Let's start with a 63-residue minibinder that sits against a bacterial ketosteroid isomerase-like protein, holding on with a helix, a loop and a strand.

The target: MTSEQSRDLVRRAWRSFSSRDADTIAAFFTADAEWLAPAGNATATALGGPSHMVGRDAITRFLAVDFHRLFVADVSLDFRGFYADGDVVVVEETMTATPAGGGSYRNDYCFVFELRDGRIHRVREYLDTAAGHRMLGGSAPAQPVTRERSGPPPRPAAPA

The starting design: MPSQEEIMKAFMLFMEIFAKGANESVTIHVSSKSEDYSYIKLGGKRYNFKEALEMLEEKEKQQ

Predicted complex (target, then binder):
């Protein structure tokens, strides 16, 4: 795809993420798509879910259902830009929201979208994990995994 | 009236239609208090839900 086509696709995909419609969201992903977020991130910890989602169904459940269980109100999205080069799109975004346990949540995100055959095949998500834990620690059970494995196995975490 | 979800959907569509280029900064805020506190900021200008809907309707008429 051209860079402009790729950017437009990712903007439409982001609109689908806000729809809470699983079929609409799923249509943007390849069947074997993966979403990679930082291991042990606060969102995944609070939801008890994976940081590395494998397959369209897992990604769709997170985007349509799980995200909204944690971030329940007052969502603010500040998109700095959608930067495309061929089949790759980078999104810089700041999100604020009211989490289920109260208070406020704010994080700066960088998402790298890799497209294949006109669909999202991989998302790599980067964020400030320290900020996430500071803000969600009071709103979810603070039971960190006592043994952090560096390296290969992905840890369950839901991207945001 | 409108739910926070309905407001967010409208603002996302507004961004899709009116944001141009890679570097155009867009802020979307959806408030639980009322639709009057919800806004999209684009091109240095802020639009509440009603204003955003009016612009979406106007764009549709031009097509």
């Amino acid at each position: 795809m051209t860079s402009e086509q790729s950017r437009d696709l990712v903007r439409r995909a982001w609109r689908s993420f806000s729809s809470r419609d699983a079929d609409t969201i799923a249509a943007f992903f390849t069947a074997d798509a993966e979403w990679l977020a930082p291991a042990g991130n606060a969102t995944a910890t609070a939801l008890g879910g994976p940081s590395h989602m494998v397959g369209r169904d897992a990604i769709t459940r997170f985007l349509a259902v799980d995200f909204h269980r944690l971030f329940v109100a007052d969502v603010s999205l500040d998109f700095r830009g959608f930067y495309a080069d061929g089949d790759v799109v980078v999104v810089e975004e700041t999100m604020t929201a009211t989490p289920a346990g109260g208070g406020s949540y704010r994080n700066d995100y960088c998402f790298v979208f890799e497209l294949r055959d006109g669909r999202i095949h991989r998302v790599r998500e980067y964020l400030d994990t320290a900020a996430g834990h500071r803000m969600l620690g009071g709103s979810a059970p603070a039971q960190p995994v006592t043994r952090e494995r560096s390296g290969p196995p992905p840890r369950p975490a839901a991207p945001a | 009236m409108p739910s926070q979800e309905e407001i967010m959907k409208a603002f996302m569509l507004f961004m899709e239609i009116f944001a141009k280029g890679a570097n155009e900064s867009v802020t979307i805020h959806v408030s639980s208090k009322s639709e009057d506190y919800s806004y999209i900021k684009l091109g240095g200008k802020r639009y509440n839900f009603k204003e955003a809907l009016e612009m979406l309707e106007e764009k549709e008429k031009q097509q």

The binder's first helix lays Met8, Met12 and Met15 over a hydrophobic patch that includes the target's Trp14, Val75, Leu77, Phe79 and Phe82. Its Glu5 and Glu16 form salt bridges with the target's Arg20 and Arg15. The following loop passes the target's Arg7, Arg11 and Tyr83, and the binder's first strand then pairs, backbone to backbone, with the target's strand around Leu77.

Every structure here is computed, and each effect reflects how a modelled interface is rated, with nothing measured. We compare each mutant with the baseline, the leading design at that moment.

## Mutant 1

With Glu16Ala, Ala19Pro and Ser32Ala, computed binding goes down sharply. The binder has no reliable placement, so we reason from the old contacts. Alanine cannot keep helix residue Glu16's salt bridge to the target's Arg15, or loop residue Ser32's side-chain hydrogen bond to the target's Asp74. Proline also constrains the loop after the helix. Any of these could contribute.

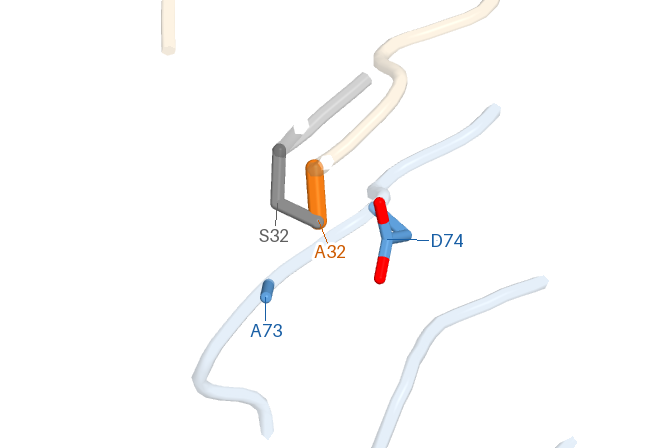
Ser32Ala laid onto the baseline pose, with the old side chain gray, the new one orange and the target's Ala73 and Asp74 blue. Only one of the repeated predictions is pictured each time, with dashes for its possible hydrogen bonds; the text follows the consensus of the predictions, so the two can differ.

## Mutant 2

Glu5Gln, Ile28Phe and Glu35Pro are predicted to destabilize the complex. Gln5, on the helix, hydrogen-bonds to the backbone of the target's Ser19 but gives up the salt bridge to Arg20. Phe28 keeps the strand pairing and adds contact with the target's Leu77 and Phe79, while loop position 35 stays off the interface. The lost charge pair may outweigh the added packing.

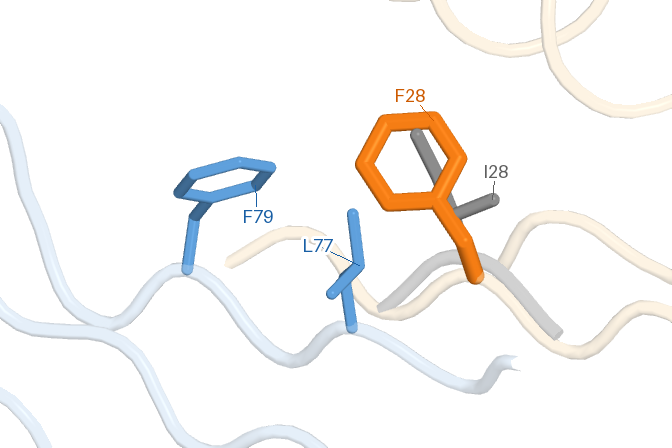
Ile28Phe beside the target's Leu77 and Phe79.

## Mutant 3

Glu5Asp, Leu13Ile and Gly21Ala leave computed binding about level, and the baseline stays. The shorter Asp5 still pairs with the target's Arg20, Ile13 still leans from the helix onto Arg15, and the loop backbone at 21 still bonds to Arg11. The binder's Lys9 loses touch with the target's Ser19, but these conservative swaps largely preserve the chemistry.

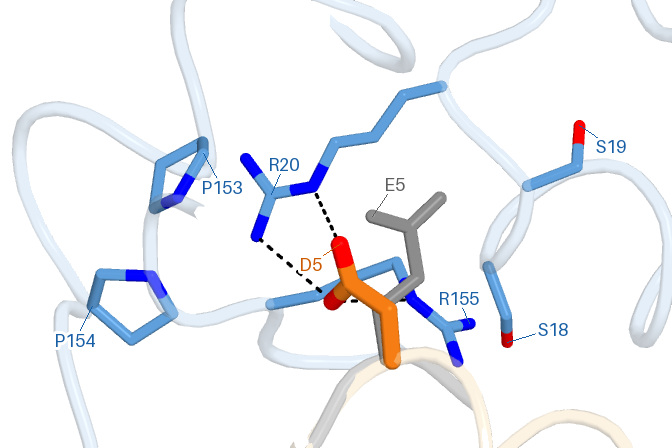
Glu5Asp near the target's Ser18, Ser19 and Arg20.

## Mutant 4

The mutant carrying Glu5Gln, Ser25Leu and Val26Lys is expected to be a weaker binder. Again Gln5 trades its salt bridge for a hydrogen bond. Leu25, in the loop, rests against the target's Arg80, and Lys26, on the strand, adds side-chain contact with Phe79. The binder's Gly21 also loses its bond to the target's Arg11, so there is more than one plausible cause.

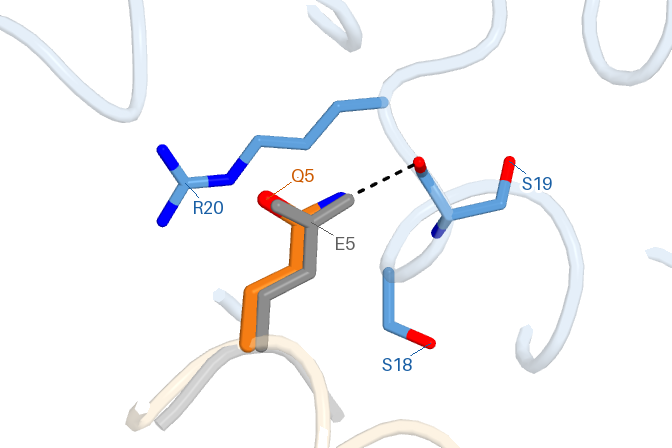
Glu5Gln with the target's Ser18, Ser19 and Arg20.

## Mutant 5

Combine Glu5Gln, Leu13Tyr and Ile28Lys, and the design is predicted to bind far more weakly. No dependable pose emerges. Besides removing the charge at 5, these swaps put a bulky ring where Leu13 met the target's Arg15, and a positive charge on the strand near the target's Leu77 and Phe79. That greasy patch probably suits lysine poorly.

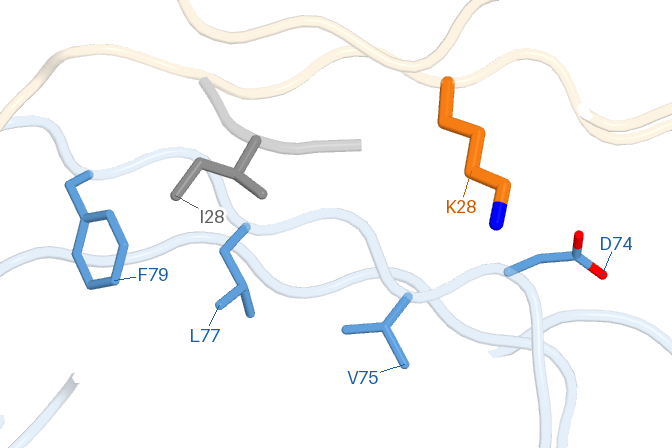
Ile28Lys overlaid on the baseline pose, near the target's Val75, Leu77 and Phe79.

## Mutant 6

For Glu5Gln, Met12Gln and Ala19Glu, computed binding falls steeply. The pose is uncertain, but consider where Met12 normally sits: among the target's Trp14, Arg15, Ser18 and Phe79. Burying a polar amide there would likely cost hydrogen bonds to water. The missing charge at 5 and the new one in the loop may matter too.

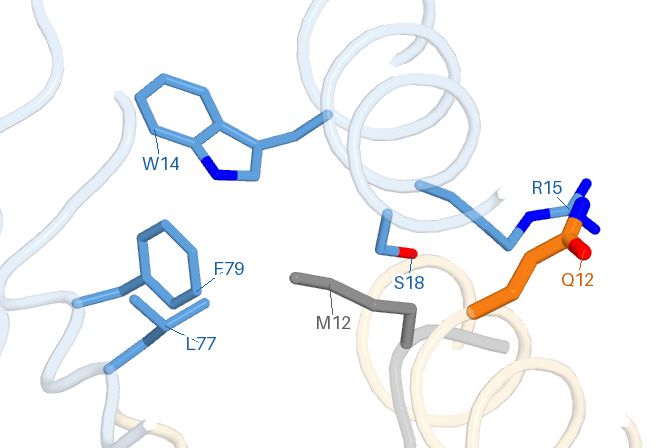
Met12Gln placed on the baseline pose among the target's Trp14, Arg15, Ser18, Leu77 and Phe79.

## Mutant 7

Glu16Asp, Ser25Pro and Ile28Phe are predicted to destabilize the complex severely. We have no trustworthy new contacts to inspect. Aspartate shortens the reach toward the target's Arg15, and proline restricts the backbone just before the binder's strand. Phe28 was compatible with a docked pose in mutant 2, so suspicion leans toward its companions or the combination.

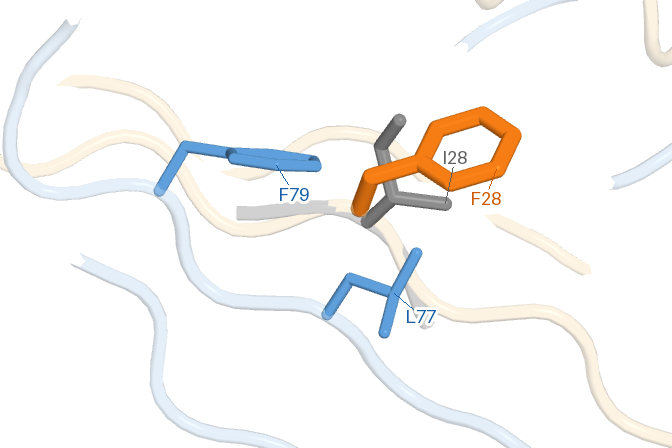
Ile28Phe next to the target's Leu77 and Phe79.

## Mutant 8

Gln4Lys, Met12Gln and Ala22Val give what is expected to be a much weaker binder. Its position is unresolved. Gln4, early in the helix, had bonded to the backbone of the target's Asp74, and Ala22 had nestled against Arg7 and Tyr83. Both mutants with Gln12 lose their pose, which fits a need for a nonpolar residue there without isolating it.

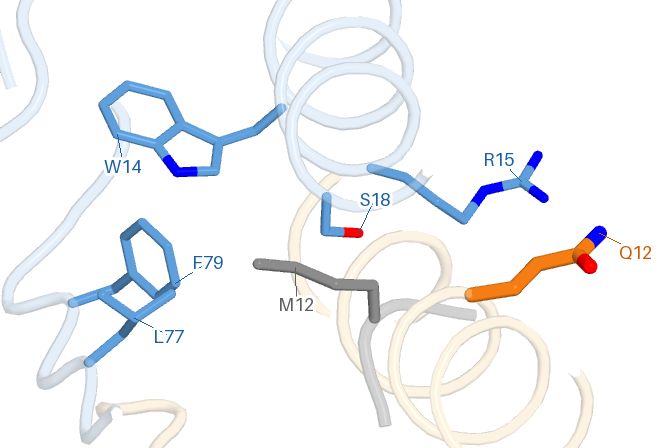
Met12Gln superimposed on the baseline pose, facing the target's Trp14, Arg15 and Phe79.

## Mutant 9

With Val30Leu alone, computed binding goes down. The backbone at this strand position pairs with the target's Val75 both before and after, so the contacts don't explain the drop. One possibility is that valine, branched close to the backbone, supports a strand better than leucine does.

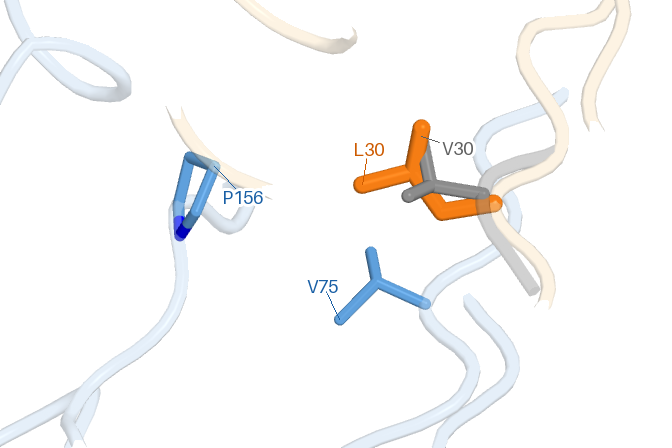
Val30Leu beside the target's Val75 and Pro156.

## Mutant 10

Ser25Arg alone is predicted to stabilize the complex. The loop serine only grazed the target's Asp78, Phe79 and Arg80, whereas the long, positive arginine forms a salt bridge with Asp78. That pairing apparently outweighs the like charge of the target's Arg80 nearby. Arg25 joins the baseline.

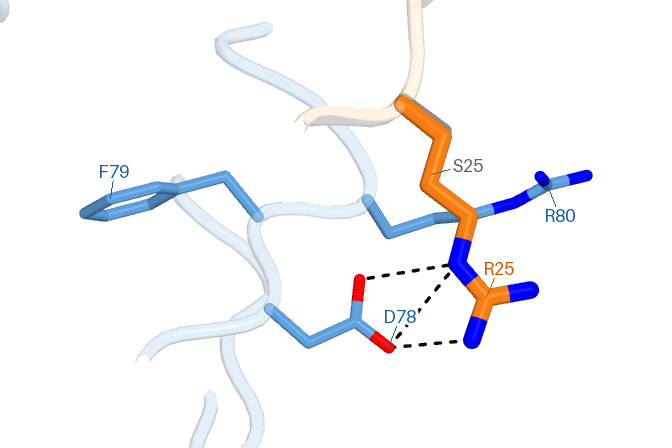
Ser25Arg with the target's Asp78, Phe79 and Arg80.

## Mutant 11

A binder with Met15Glu, Asn23Gly and Ile28Met is predicted to bind much more weakly. The pose shifts. Glu15 pairs with the target's Arg7 and Arg11, where methionine had covered Phe79. Met28 now bonds to the backbone of Phe79 instead of Leu77, and Gly23 leaves the target alone. The binder's Gln4 and Glu5 lose contacts as well. New salt bridges seem poor compensation for a displaced helix and strand.

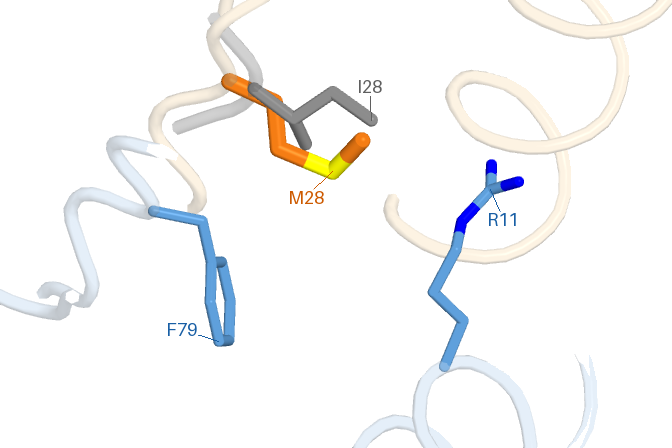
Ile28Met near the target's Arg11 and Phe79, with the old binder laid onto the new pose.

## Mutant 12

With Gln4Glu, Met12Leu and His29Tyr, computed binding goes up. Leu12 stays against the target's Trp14, Arg15 and Phe79, though no longer Ser18. Tyr29, on the strand, keeps histidine's contact with the target's Ser76 and extends to Asp74. Glu4 retains its bond to the Asp74 backbone despite their like charges. The broader ring or leucine's fit could be helping, and all three swaps enter the baseline.

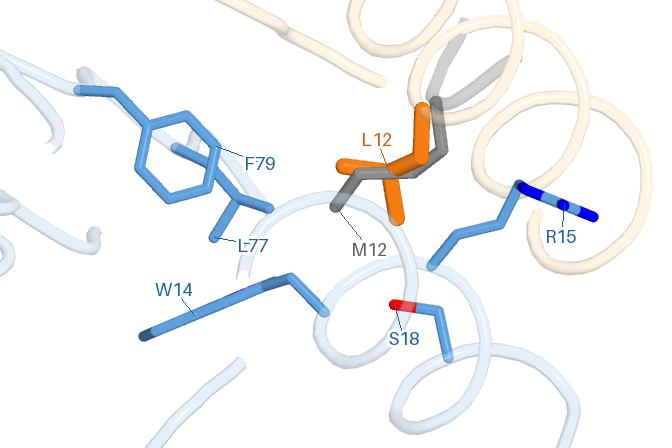
Met12Leu among the target's Trp14, Arg15, Ser18, Leu77 and Phe79.

## Mutant 13

Leu13Phe, Ala22Phe and Arg25Lys are predicted to destabilize the complex greatly. No convincing pose remains. The new rings may crowd the places where Leu13 met the target's Arg15 and Ala22 met Arg7 and Tyr83. Lysine keeps the charge at 25 but may not reproduce arginine's pairing with the target's Asp78.

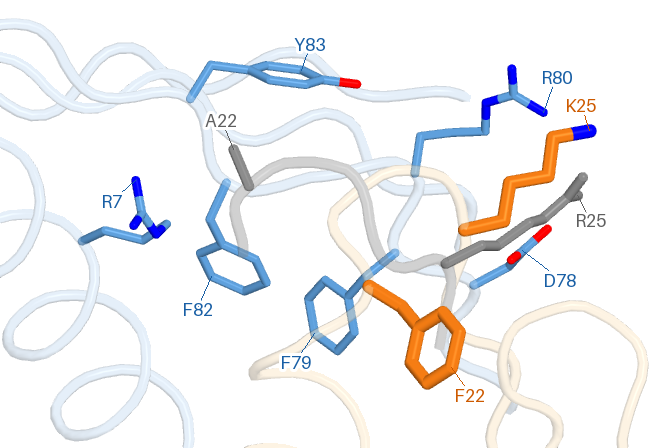
Ala22Phe and Arg25Lys laid onto the baseline pose, near the target's Arg7, Asp78, Arg80, Phe82 and Tyr83.

## Mutant 14

Ala22Leu by itself makes little difference to computed binding, so we keep alanine. Leucine only brushes the target's Arg7, giving up the contact with Tyr83 and the backbone bond to Phe82. Meanwhile the binder's Ala19 gains a backbone bond to the target's Arg11. The loop seems able to adjust, offsetting its losses.

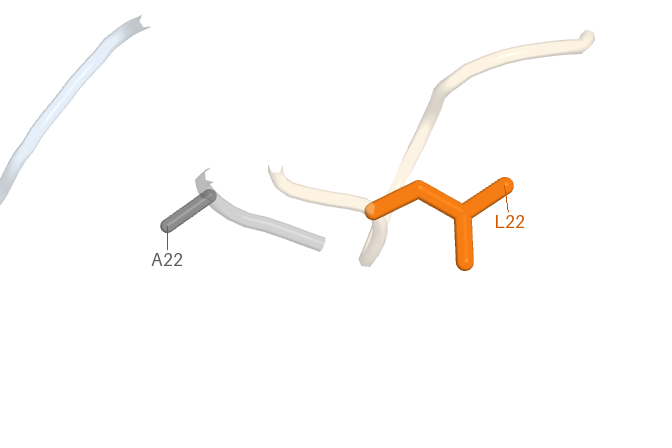
Ala22Leu with the old binder laid onto the new pose and no target residue close enough to draw.

## Mutant 15

Leu12Phe, Ala19Phe and Ile28Gln make for an expected binder that is far weaker. Phe12 reaches more of the target, adding Ser18 and Leu77, but the binder's Met15 comes away from the target's Phe79 and Phe82, and its Ala22 from Tyr83. Phe19 stays peripheral, and Gln28 preserves the strand bonds. Perhaps the larger ring at 12 props the helix away from the surface.

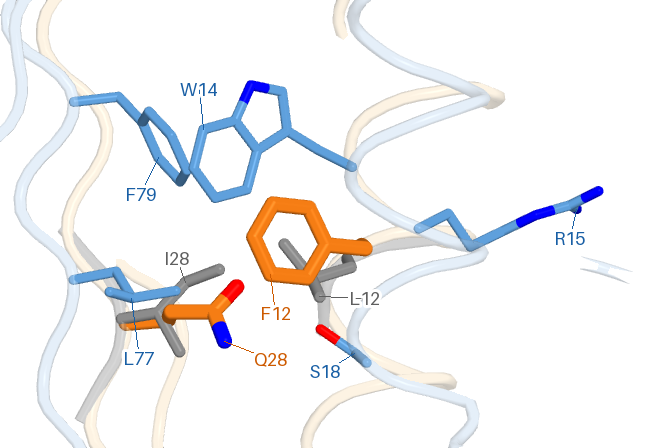
Leu12Phe and Ile28Gln around the target's Trp14, Arg15, Ser18, Leu77 and Phe79.

## Mutant 16

Computed binding drops a long way with Arg25Leu, Tyr29His and Ser32Leu. Leu25 touches the target's Arg80 but cannot pair with Asp78. His29 keeps only its contact with Ser76, and Leu32 abandons the hydrogen bonds to Asp74. The binder's Glu4 and Ala22 also lose some packing. Together, these swaps probably loosen both ends of the binder's strand.

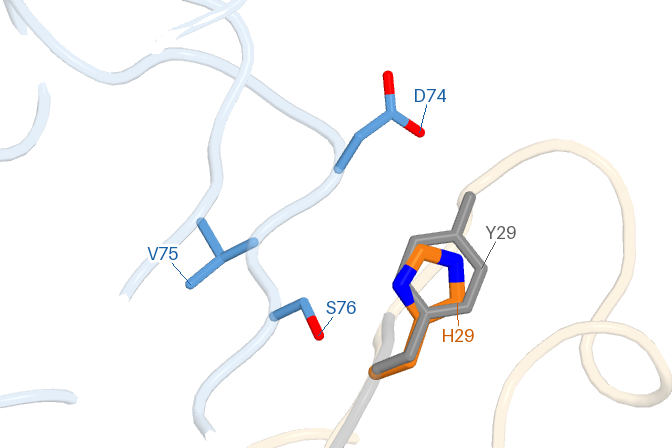
Tyr29His beside the target's Asp74, Val75 and Ser76.

## Mutant 17

The design with Lys9Met, Ala22Pro and Asn23Thr is predicted to bind more tightly. On the helix, Met9 touches the target's Ser18 as well as Ser19. Pro22 keeps alanine's contacts with Arg7, Phe82 and Tyr83 and may stiffen the loop, while Thr23 settles against Tyr83, which asparagine only skimmed. The binder's Glu4 slips off the target's Ala73. We can't divide the credit, and all three swaps carry forward.

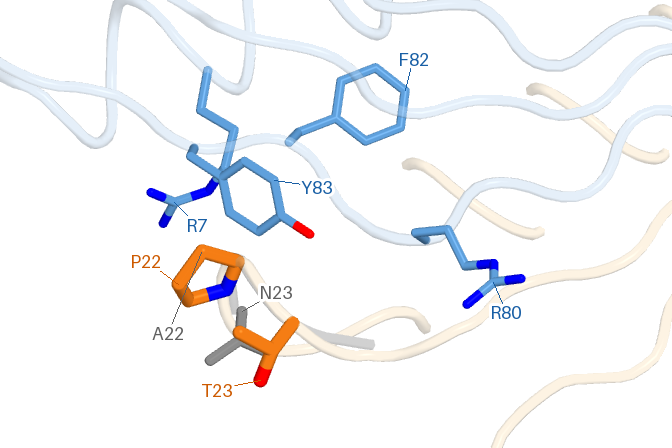
Ala22Pro and Asn23Thr with the target's Arg7, Arg80, Phe82 and Tyr83.

## Mutant 18

Ala19Pro on its own is predicted to destabilize the complex. Alanine had only a glancing contact with the target's Arg11, and proline has no lasting one. Further along, the binder's Pro22 loses its contact with the target's Tyr83. Proline at 19 may therefore bend the loop out of position.

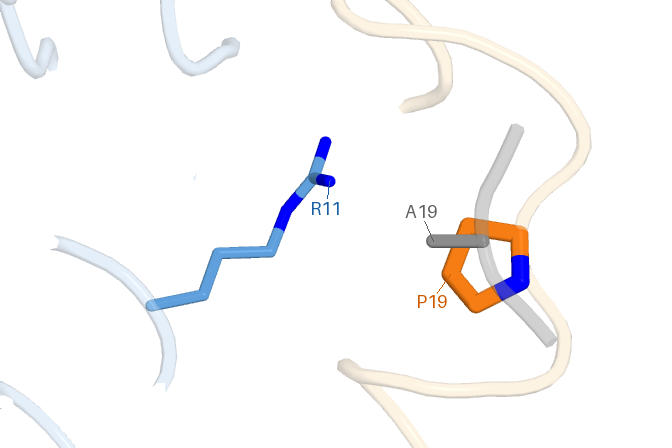
Ala19Pro near the target's Arg11.

## What this target wants

The best design overall is mutant 17, predicted to bind far more tightly than the start, with a confidently modelled interface. It carries Gln4Glu, Lys9Met, Met12Leu, Ala22Pro, Asn23Thr, Ser25Arg and His29Tyr.

Its sequence: MPSEEEIMMAFLLFMEIFAKGPTERVTIYVSSKSEDYSYIKLGGKRYNFKEALEMLEEKEKQQ

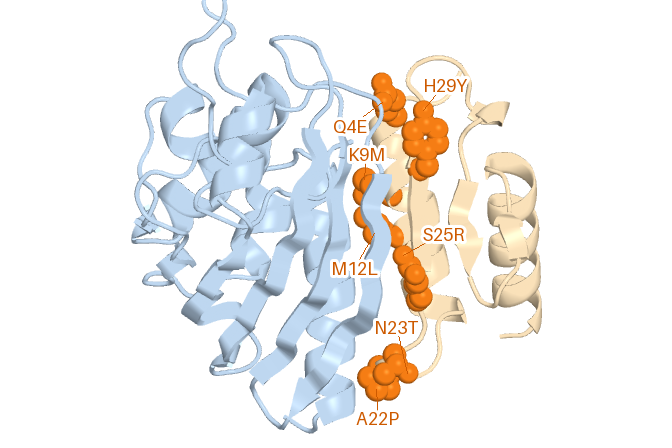
The final complex, with the target pale blue, the binder pale orange and the side chains changed from the start as orange spheres.

On the binder's helix, the predictions favor medium-sized, nonpolar side chains at 8, 12 and 15, covering the target's Trp14, Val75, Leu77, Phe79 and Phe82. Around these, they favor acids at 5 and 16 to meet the target's Arg20 and Arg15.

Along the binder's strand, they favor intact backbone pairing, with Ile28, Val30 and, just beyond, Ser32 to bond with the target's Asp74. Arginine at 25, facing the target's Asp78, is the one gain traced to a single swap. Met9, Tyr29 and the Pro22 and Thr23 pair beside the target's Tyr83 are supported only as parts of combinations.

The predictions argue directly against proline at 19 and leucine at 30. With less certainty, since these swaps came in groups, they also argue against polar or aromatic residues at 12, a charge at 15, rings at 13, replacing Ile28, and removing the charge at 5 or 16.